Engineering a nanobody against a DUF4326 domain-containing protein

The target was a DUF4326 domain-containing protein, and the sequence used may be just one domain of it.

Target sequence: MSERVQLRRARGWRKPEHTIIVSRPSRWGNPYPVRVYGRNQALRLYAEHLRQHPHVCSAIREELAGRNLACWCRLDEPCHADLLLCVARGIPLDALLDKPGEDEV

Starting nanobody: QVQLVESGGGLVQAGGSLRLSCAASGFTLRGRYVAWFRRAPGKEREFVAAIDPDGITTFYTDSVKGRFTISRDHAKNTVSLQMNSLRPEDTAVYYCATHYKFSDDAYWGQGTRVTVSA

The site on the target combined loop residues (Arg24, Asn30 to Pro33, His53) with helical ones (Arg35 to Tyr37, Gln41, Leu45, Glu48, His49, Gln52). Numbering runs sequentially along each chain and follows no antibody scheme. Nobody measured binding here; every structure and outcome was computed. Each trial applied its replacements to the working design, meaning the best one so far.

1. T57L+H99V+F102D changed two binder loops. In CDR2, Thr57 only grazed target Gln52 and His53. In CDR3, His99 lay against target Pro33, Val36 and Tyr37 and hydrogen-bonded to that tyrosine, while Phe102 covered target Arg24 and Gly29 to Pro31, with a backbone hydrogen bond to Arg24. The combination was predicted to be severely damaging. No reliable complex emerged, so no single replacement could be blamed.

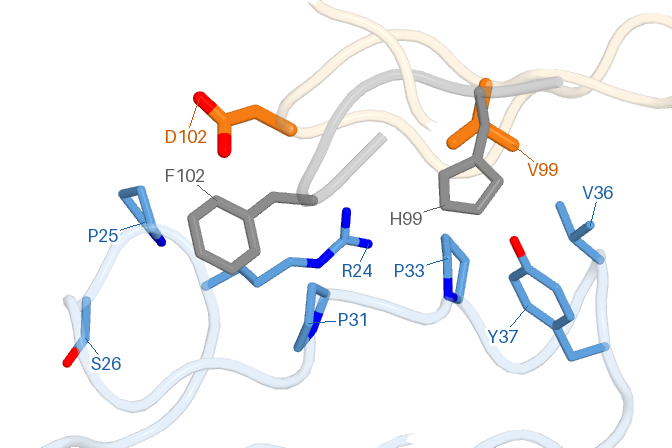
F102D and H99V near target Arg24, Pro31, Pro33 and Tyr37, with old side chains in gray, new ones in orange and target residues in blue. Throughout, dashed lines are the polar contacts of just the one model drawn; the text goes by what most predictions agree on, which may be fewer bonds.

2. A35S+D104K altered Ala35 in CDR1, which touched target Tyr37, and Asp104 in CDR3, which formed a salt bridge with target Arg24 and leaned on Arg35. This pair was predicted to be highly damaging, and the nanobody could not be placed with confidence. A lysine beside two arginines would plausibly be repelled, although the polar serine may also have contributed.

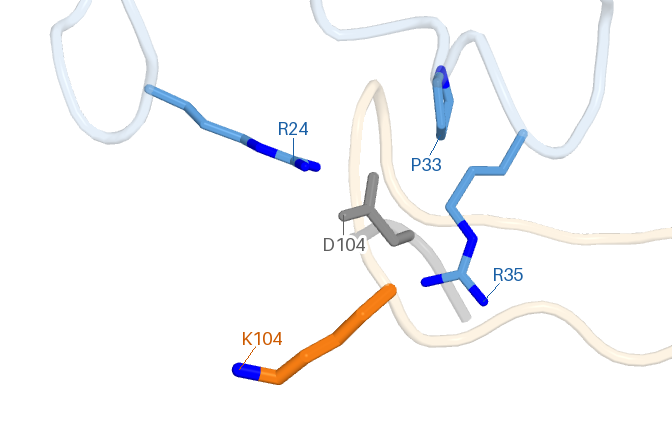
D104K, overlaid on the earlier design's pose, beside target Arg24, Pro33 and Arg35.

3. T57Q+H99S+S103T replaced the lightly engaged Thr57, the His99 that bonded to target Tyr37, and CDR3's Ser103, which brushed target Arg24 and Pro33. The predicted effect was very damaging. There was no trustworthy pose to inspect, but serine is probably too short to reproduce the histidine's contacts.

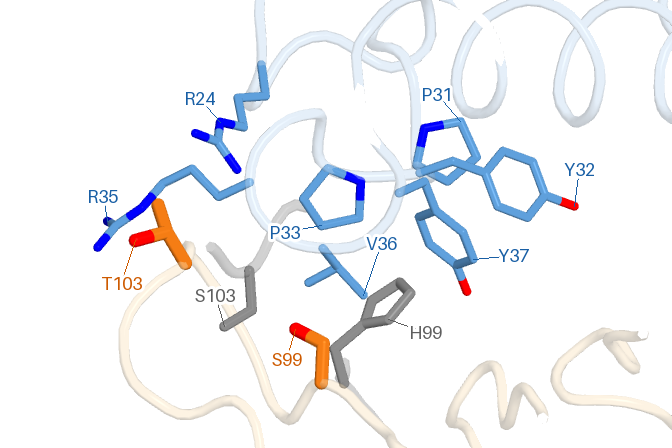
H99S and S103T, superimposed on the earlier pose, with target Arg24, Pro33, Val36 and Tyr37.

4. T57L+H99I put aliphatic side chains in place of Thr57, at the edge of target Gln52 and His53, and His99, over target Pro33, Val36 and Tyr37. It too was predicted to be severely damaging, with no dependable placement. Isoleucine offers hydrophobic bulk but has neither a flat ring nor a side-chain hydrogen bond, which may have mattered.

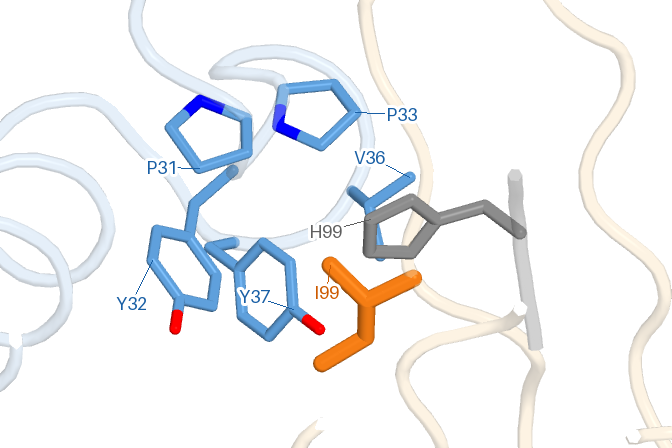
H99I, laid onto the earlier pose, facing target Pro33, Val36 and Tyr37.

5. T58Y+H99R enlarged both CDR2's Thr58, which scarcely reached target Gln52, and His99, the partner of target Tyr37. The computed result was strongly damaging, and the binding geometry was left uncertain. Arginine can donate hydrogen bonds, but its length and charge might fit poorly near target Arg35. The new tyrosine was not tested separately.

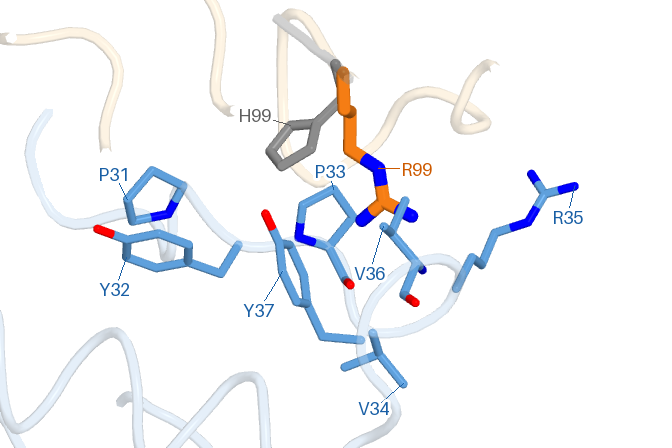
H99R, overlaid on the earlier pose, among target Pro33, Arg35, Val36 and Tyr37.

6. H99I+D104I exchanged two polar CDR3 residues, one hydrogen-bonded to target Tyr37 and the other paired with target Arg24. The exchange was predicted to be very damaging and gave no credible complex. Every variant lacking His99 had fared this way, which suggested that the histidine mattered, though it was never replaced alone.

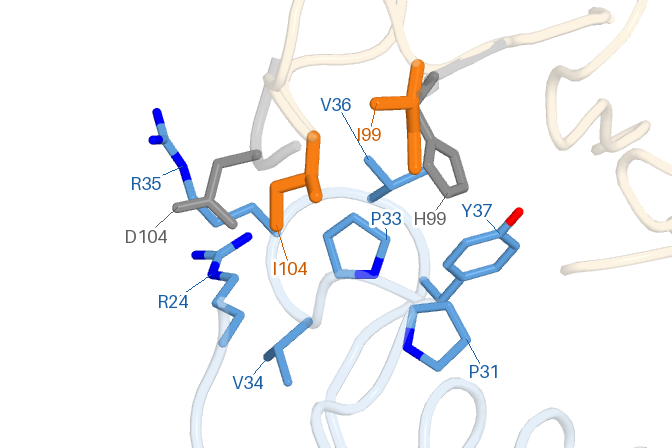
H99I and D104I, placed on the earlier pose, near target Arg24, Arg35, Val36 and Tyr37.

7. A35F+F102L added a ring at Ala35, next to target Tyr37, and removed one at Phe102, which lay along the target loop from Arg24 to Pro31. Together they were predicted to be highly damaging. No reliable pose was found; one possibility is that phenylalanine overcrowded a space that had accommodated only a methyl group.

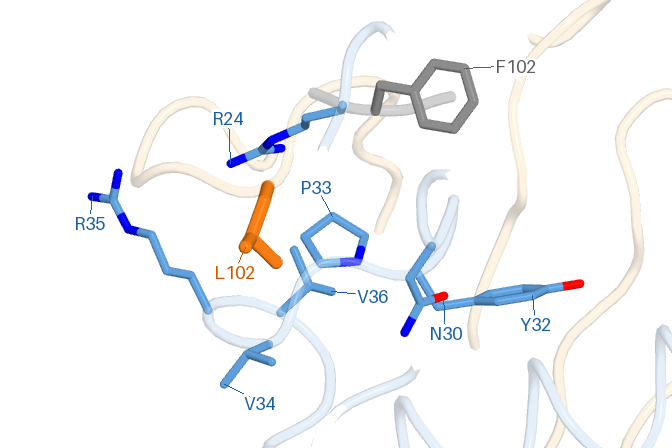
F102L, superimposed on the earlier pose, with target Arg24, Asn30, Tyr32 and Pro33.

8. F102G+D104V removed the ring resting on target Arg24 and Gly29 to Pro31, along with the carboxylate paired with Arg24. This was predicted to be advantageous, and both replacements entered the working design. Gly102 kept the backbone hydrogen bond to target Arg24 and added a main-chain bond with Pro31, while Val104 still touched target Arg35. Elsewhere, binder Asp52 gained a hydrogen bond to target Tyr32, and binder Ala106 met target Val36. Glycine's flexibility may have let CDR3 settle closer, outweighing the lost salt bridge.

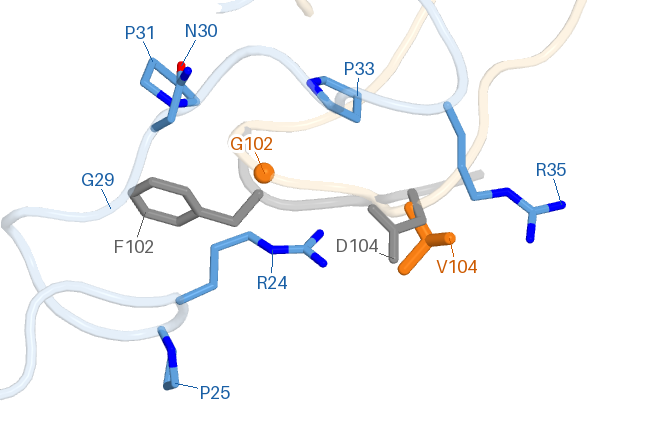
F102G and D104V beside target Arg24, Pro31 and Arg35.

9. Y33N+T57V changed CDR1's Tyr33, which sat against target Pro31 and Tyr32, and Thr57, which in the new working design touched and hydrogen-bonded to target His53. The pair was predicted to be severely damaging. Asn33 reached only target Tyr32, and Val57 shifted to target Glu48 and Gln52. Binder Asp52 lost its bond to Tyr32, while binder Phe59 left target Tyr32 and His49 and picked up Arg44. Valine resembles threonine but lacks its hydroxyl, so losing the His53 bond may have let CDR2 slide.

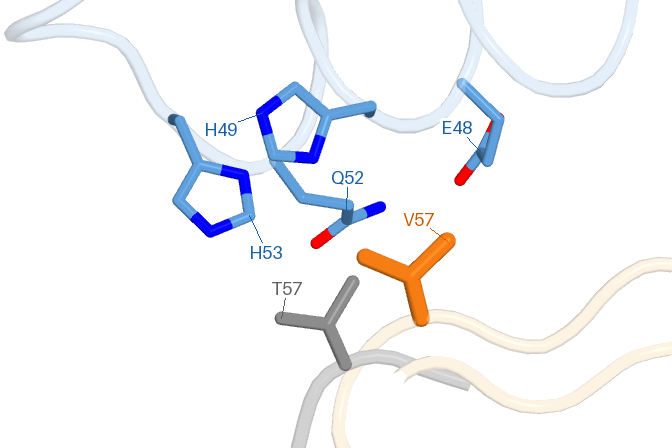
T57V with target Glu48, His49, Gln52 and His53.

10. F59L+V104D trimmed CDR2's Phe59, which spanned target Tyr32, Leu45, Glu48 and His49, and restored aspartate where Val104 touched target Arg35. These replacements were predicted to be tolerated, leaving things about level, and were not kept. Asp104 regained the salt bridge to target Arg24, but Leu59 fell short of target His49 and binder Ala106 lost target Val36. The gain and losses may have cancelled.

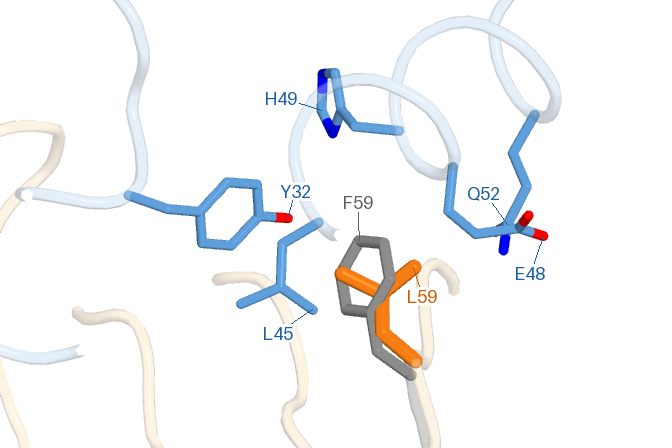
F59L against target Tyr32, Leu45, Glu48 and His49.

11. D52L+T57L put leucines at two CDR2 positions that hydrogen-bonded to target Tyr32 and His53, respectively. In the prediction this was highly damaging, and no convincing arrangement of the complex remained. A leucine side chain can make neither bond, so this patch probably called for polar partners.

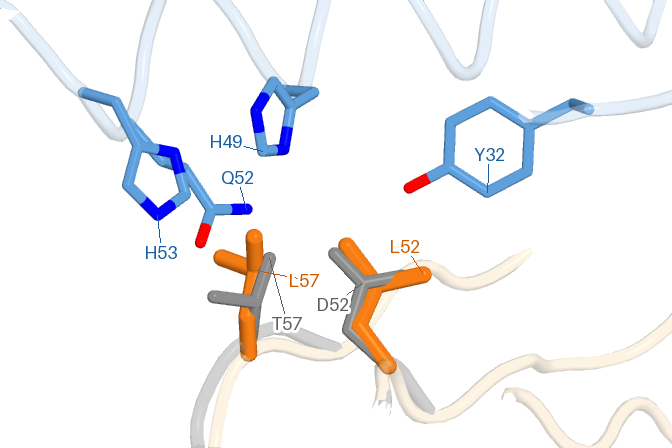
D52L and T57L, laid onto the earlier pose, near target Tyr32, His49, Gln52 and His53.

12. Y33H+D52N placed a smaller ring where Tyr33 met target Pro31 and Tyr32, and neutralized Asp52, which bonded to the same target tyrosine. The predicted effect was advantageous, and both were carried forward. His33 kept only the Tyr32 contact, but Asn52 hydrogen-bonded to both target Tyr32 and His49. Target Val36 regained contact with binder His99 and lost it with Ala106. An amide can both donate and accept hydrogen bonds, which may explain the benefit, although His33 could share the credit.

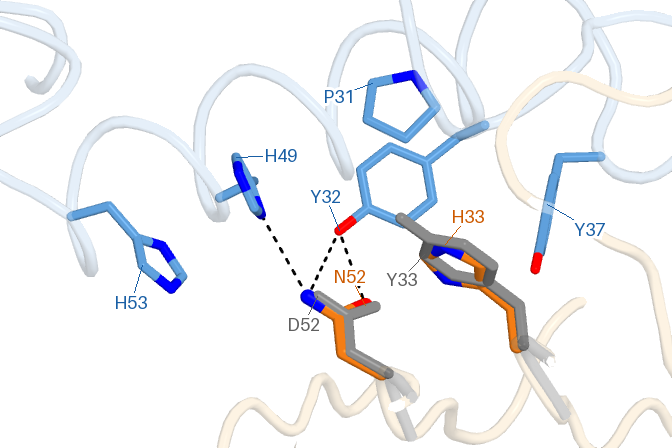
Y33H and D52N beside target Pro31, Tyr32 and His49.

13. N52Y+V104D replaced the asparagine bridging target Tyr32 and His49, and the valine next to target Arg35. It was predicted to be strongly damaging, with no secure pose. Since aspartate at 104 had been accommodated before, the bulky tyrosine was the likelier cause.

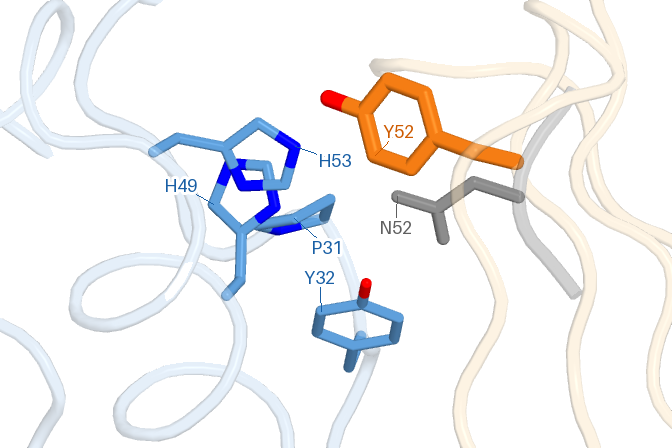
N52Y with target Pro31, Tyr32, His49 and His53.

14. T57V+G102S+S103H changed Thr57, bonded to target His53; Gly102, bonded to the backbone of target Pro31; and Ser103, which skimmed target Pro33 and Val36. The trio was predicted to be very damaging. Val57 touched target Gln52 and His53 and Ser102 touched target Arg24 and Pro31, but neither retained its hydrogen bond, and His103 hardly engaged. Binder Thr58 also lost a backbone bond to target Gln52, and binder Lys101 came away from Pro31. Simple contact seemed a poor substitute for those bonds.

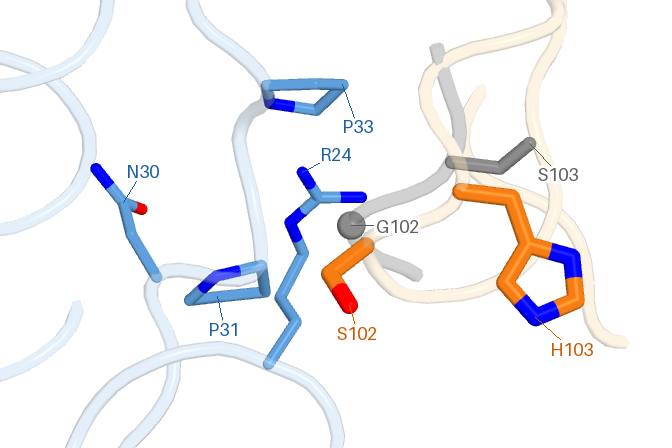
G102S and S103H near target Arg24, Asn30, Pro31 and Pro33.

15. T58H+G102L enlarged two residues involved in backbone hydrogen bonds, Thr58 with target Gln52 and Gly102 with target Pro31. The modelled outcome was severely damaging. Both bonds disappeared: His58 only grazed Gln52, while Leu102 lay against target Arg24, Pro25 and Gly29, and binder Val104 also reached Arg24. The added bulk probably held the main chains out of bonding position.

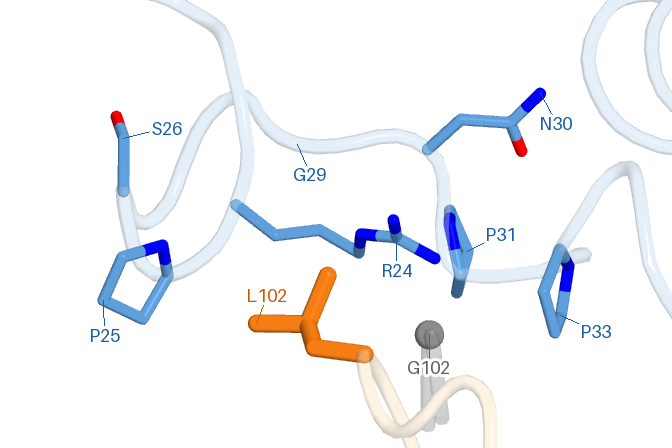
G102L among target Arg24, Pro25, Gly29 and Pro31.

16. F59M+K101T+V104D changed Phe59, on target Tyr32, Leu45, Glu48 and His49; CDR3's Lys101, on target Pro31; and Val104, on target Arg35. This set was predicted to be advantageous, and all three joined the working design. Met59 preserved the phenylalanine's contacts, including the His49 that leucine had missed. Thr101 still touched Pro31, and Asp104 recovered the salt bridge to target Arg24. Flexible methionine may have maintained the fit while a less positive CDR3 better suited the target's arginines, but the contributions were not separated.

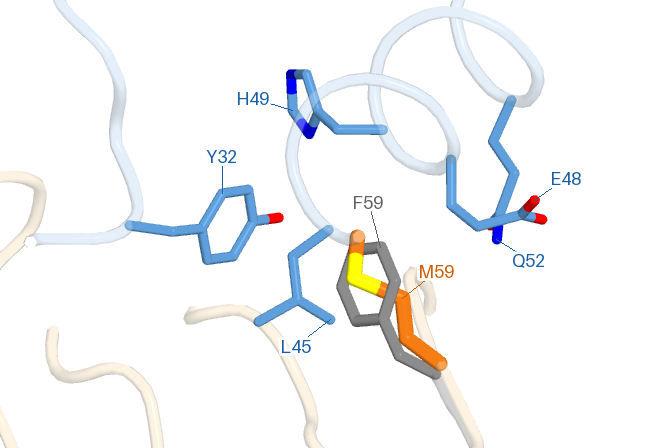
F59M against target Tyr32, Leu45, Glu48 and His49.

17. D104E+A106L lengthened Asp104, which paired with target Arg24 and touched Arg35, and CDR3's Ala106, now only just reaching target Val36. The change was predicted to be highly damaging. Locally it looked attractive, as Glu104 formed salt bridges with both arginines and Leu106 rested on Val36. In CDR2, however, Thr57 lost target His53 and Thr58 lost its bond to target Gln52, despite some new packing by Asn52 and Met59. The longer side chains may have tilted the nanobody, trading one side of the interface for the other.

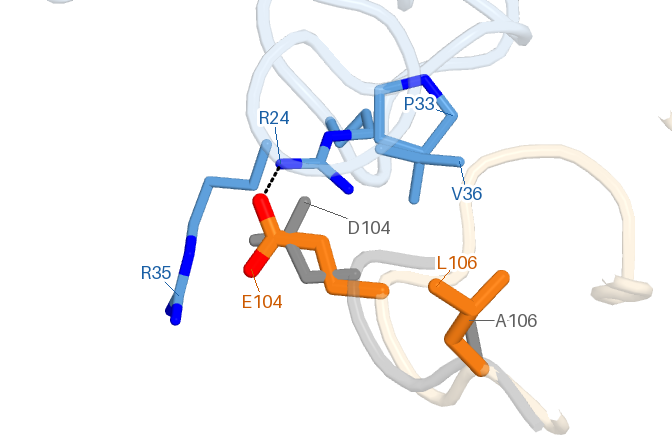
D104E and A106L beside target Arg24, Pro33, Arg35 and Val36.

The best design overall came from trial 16 and carried Y33H+D52N+F59M+K101T+F102G, with position 104 back at its original aspartate. It was predicted to be far better than the starting nanobody, and its interface was modelled with confidence.

Final nanobody: QVQLVESGGGLVQAGGSLRLSCAASGFTLRGRHVAWFRRAPGKEREFVAAINPDGITTMYTDSVKGRFTISRDHAKNTVSLQMNSLRPEDTAVYYCATHYTGSDDAYWGQGTRVTVSA

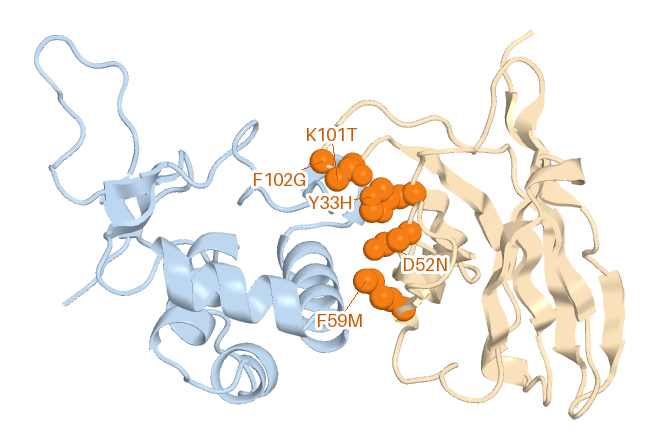
The whole final complex, with the target in pale blue, the binder in pale orange and side chains that differ from the start as orange spheres.

For this target, the predictions favored a nonpolar core with hydrogen bonds on either side. In the core, binder Ala35 and framework Phe37 and Phe47 surrounded target Tyr37, while binder His99 supplied both a ring and a hydrogen bond. Nearby, they favored a ring such as histidine at binder position 33 against target Tyr32, and a hydrophobic side chain at 59 long enough to span target Tyr32, Leu45, Glu48 and His49.

In CDR2, the preference was for small polar residues: Asn52 for target Tyr32 and His49, Thr57 for target His53, and Thr58 with its backbone bond to target Gln52. In CDR3, the best predicted combination was a neutral Thr101 and a flexible Gly102 against target Pro31, with Asp104 facing target Arg24, although valine also served at 104.

Because replacements always came in groups, the things to avoid are inferences. The predictions disfavored variants that replaced His99 or Ala35, put leucine or tyrosine at 52, removed the hydroxyl at 57, gave Gly102 a side chain again, or placed lysine at 104. They also disfavored extra contacts in one loop when these came at the cost of hydrogen bonds in another.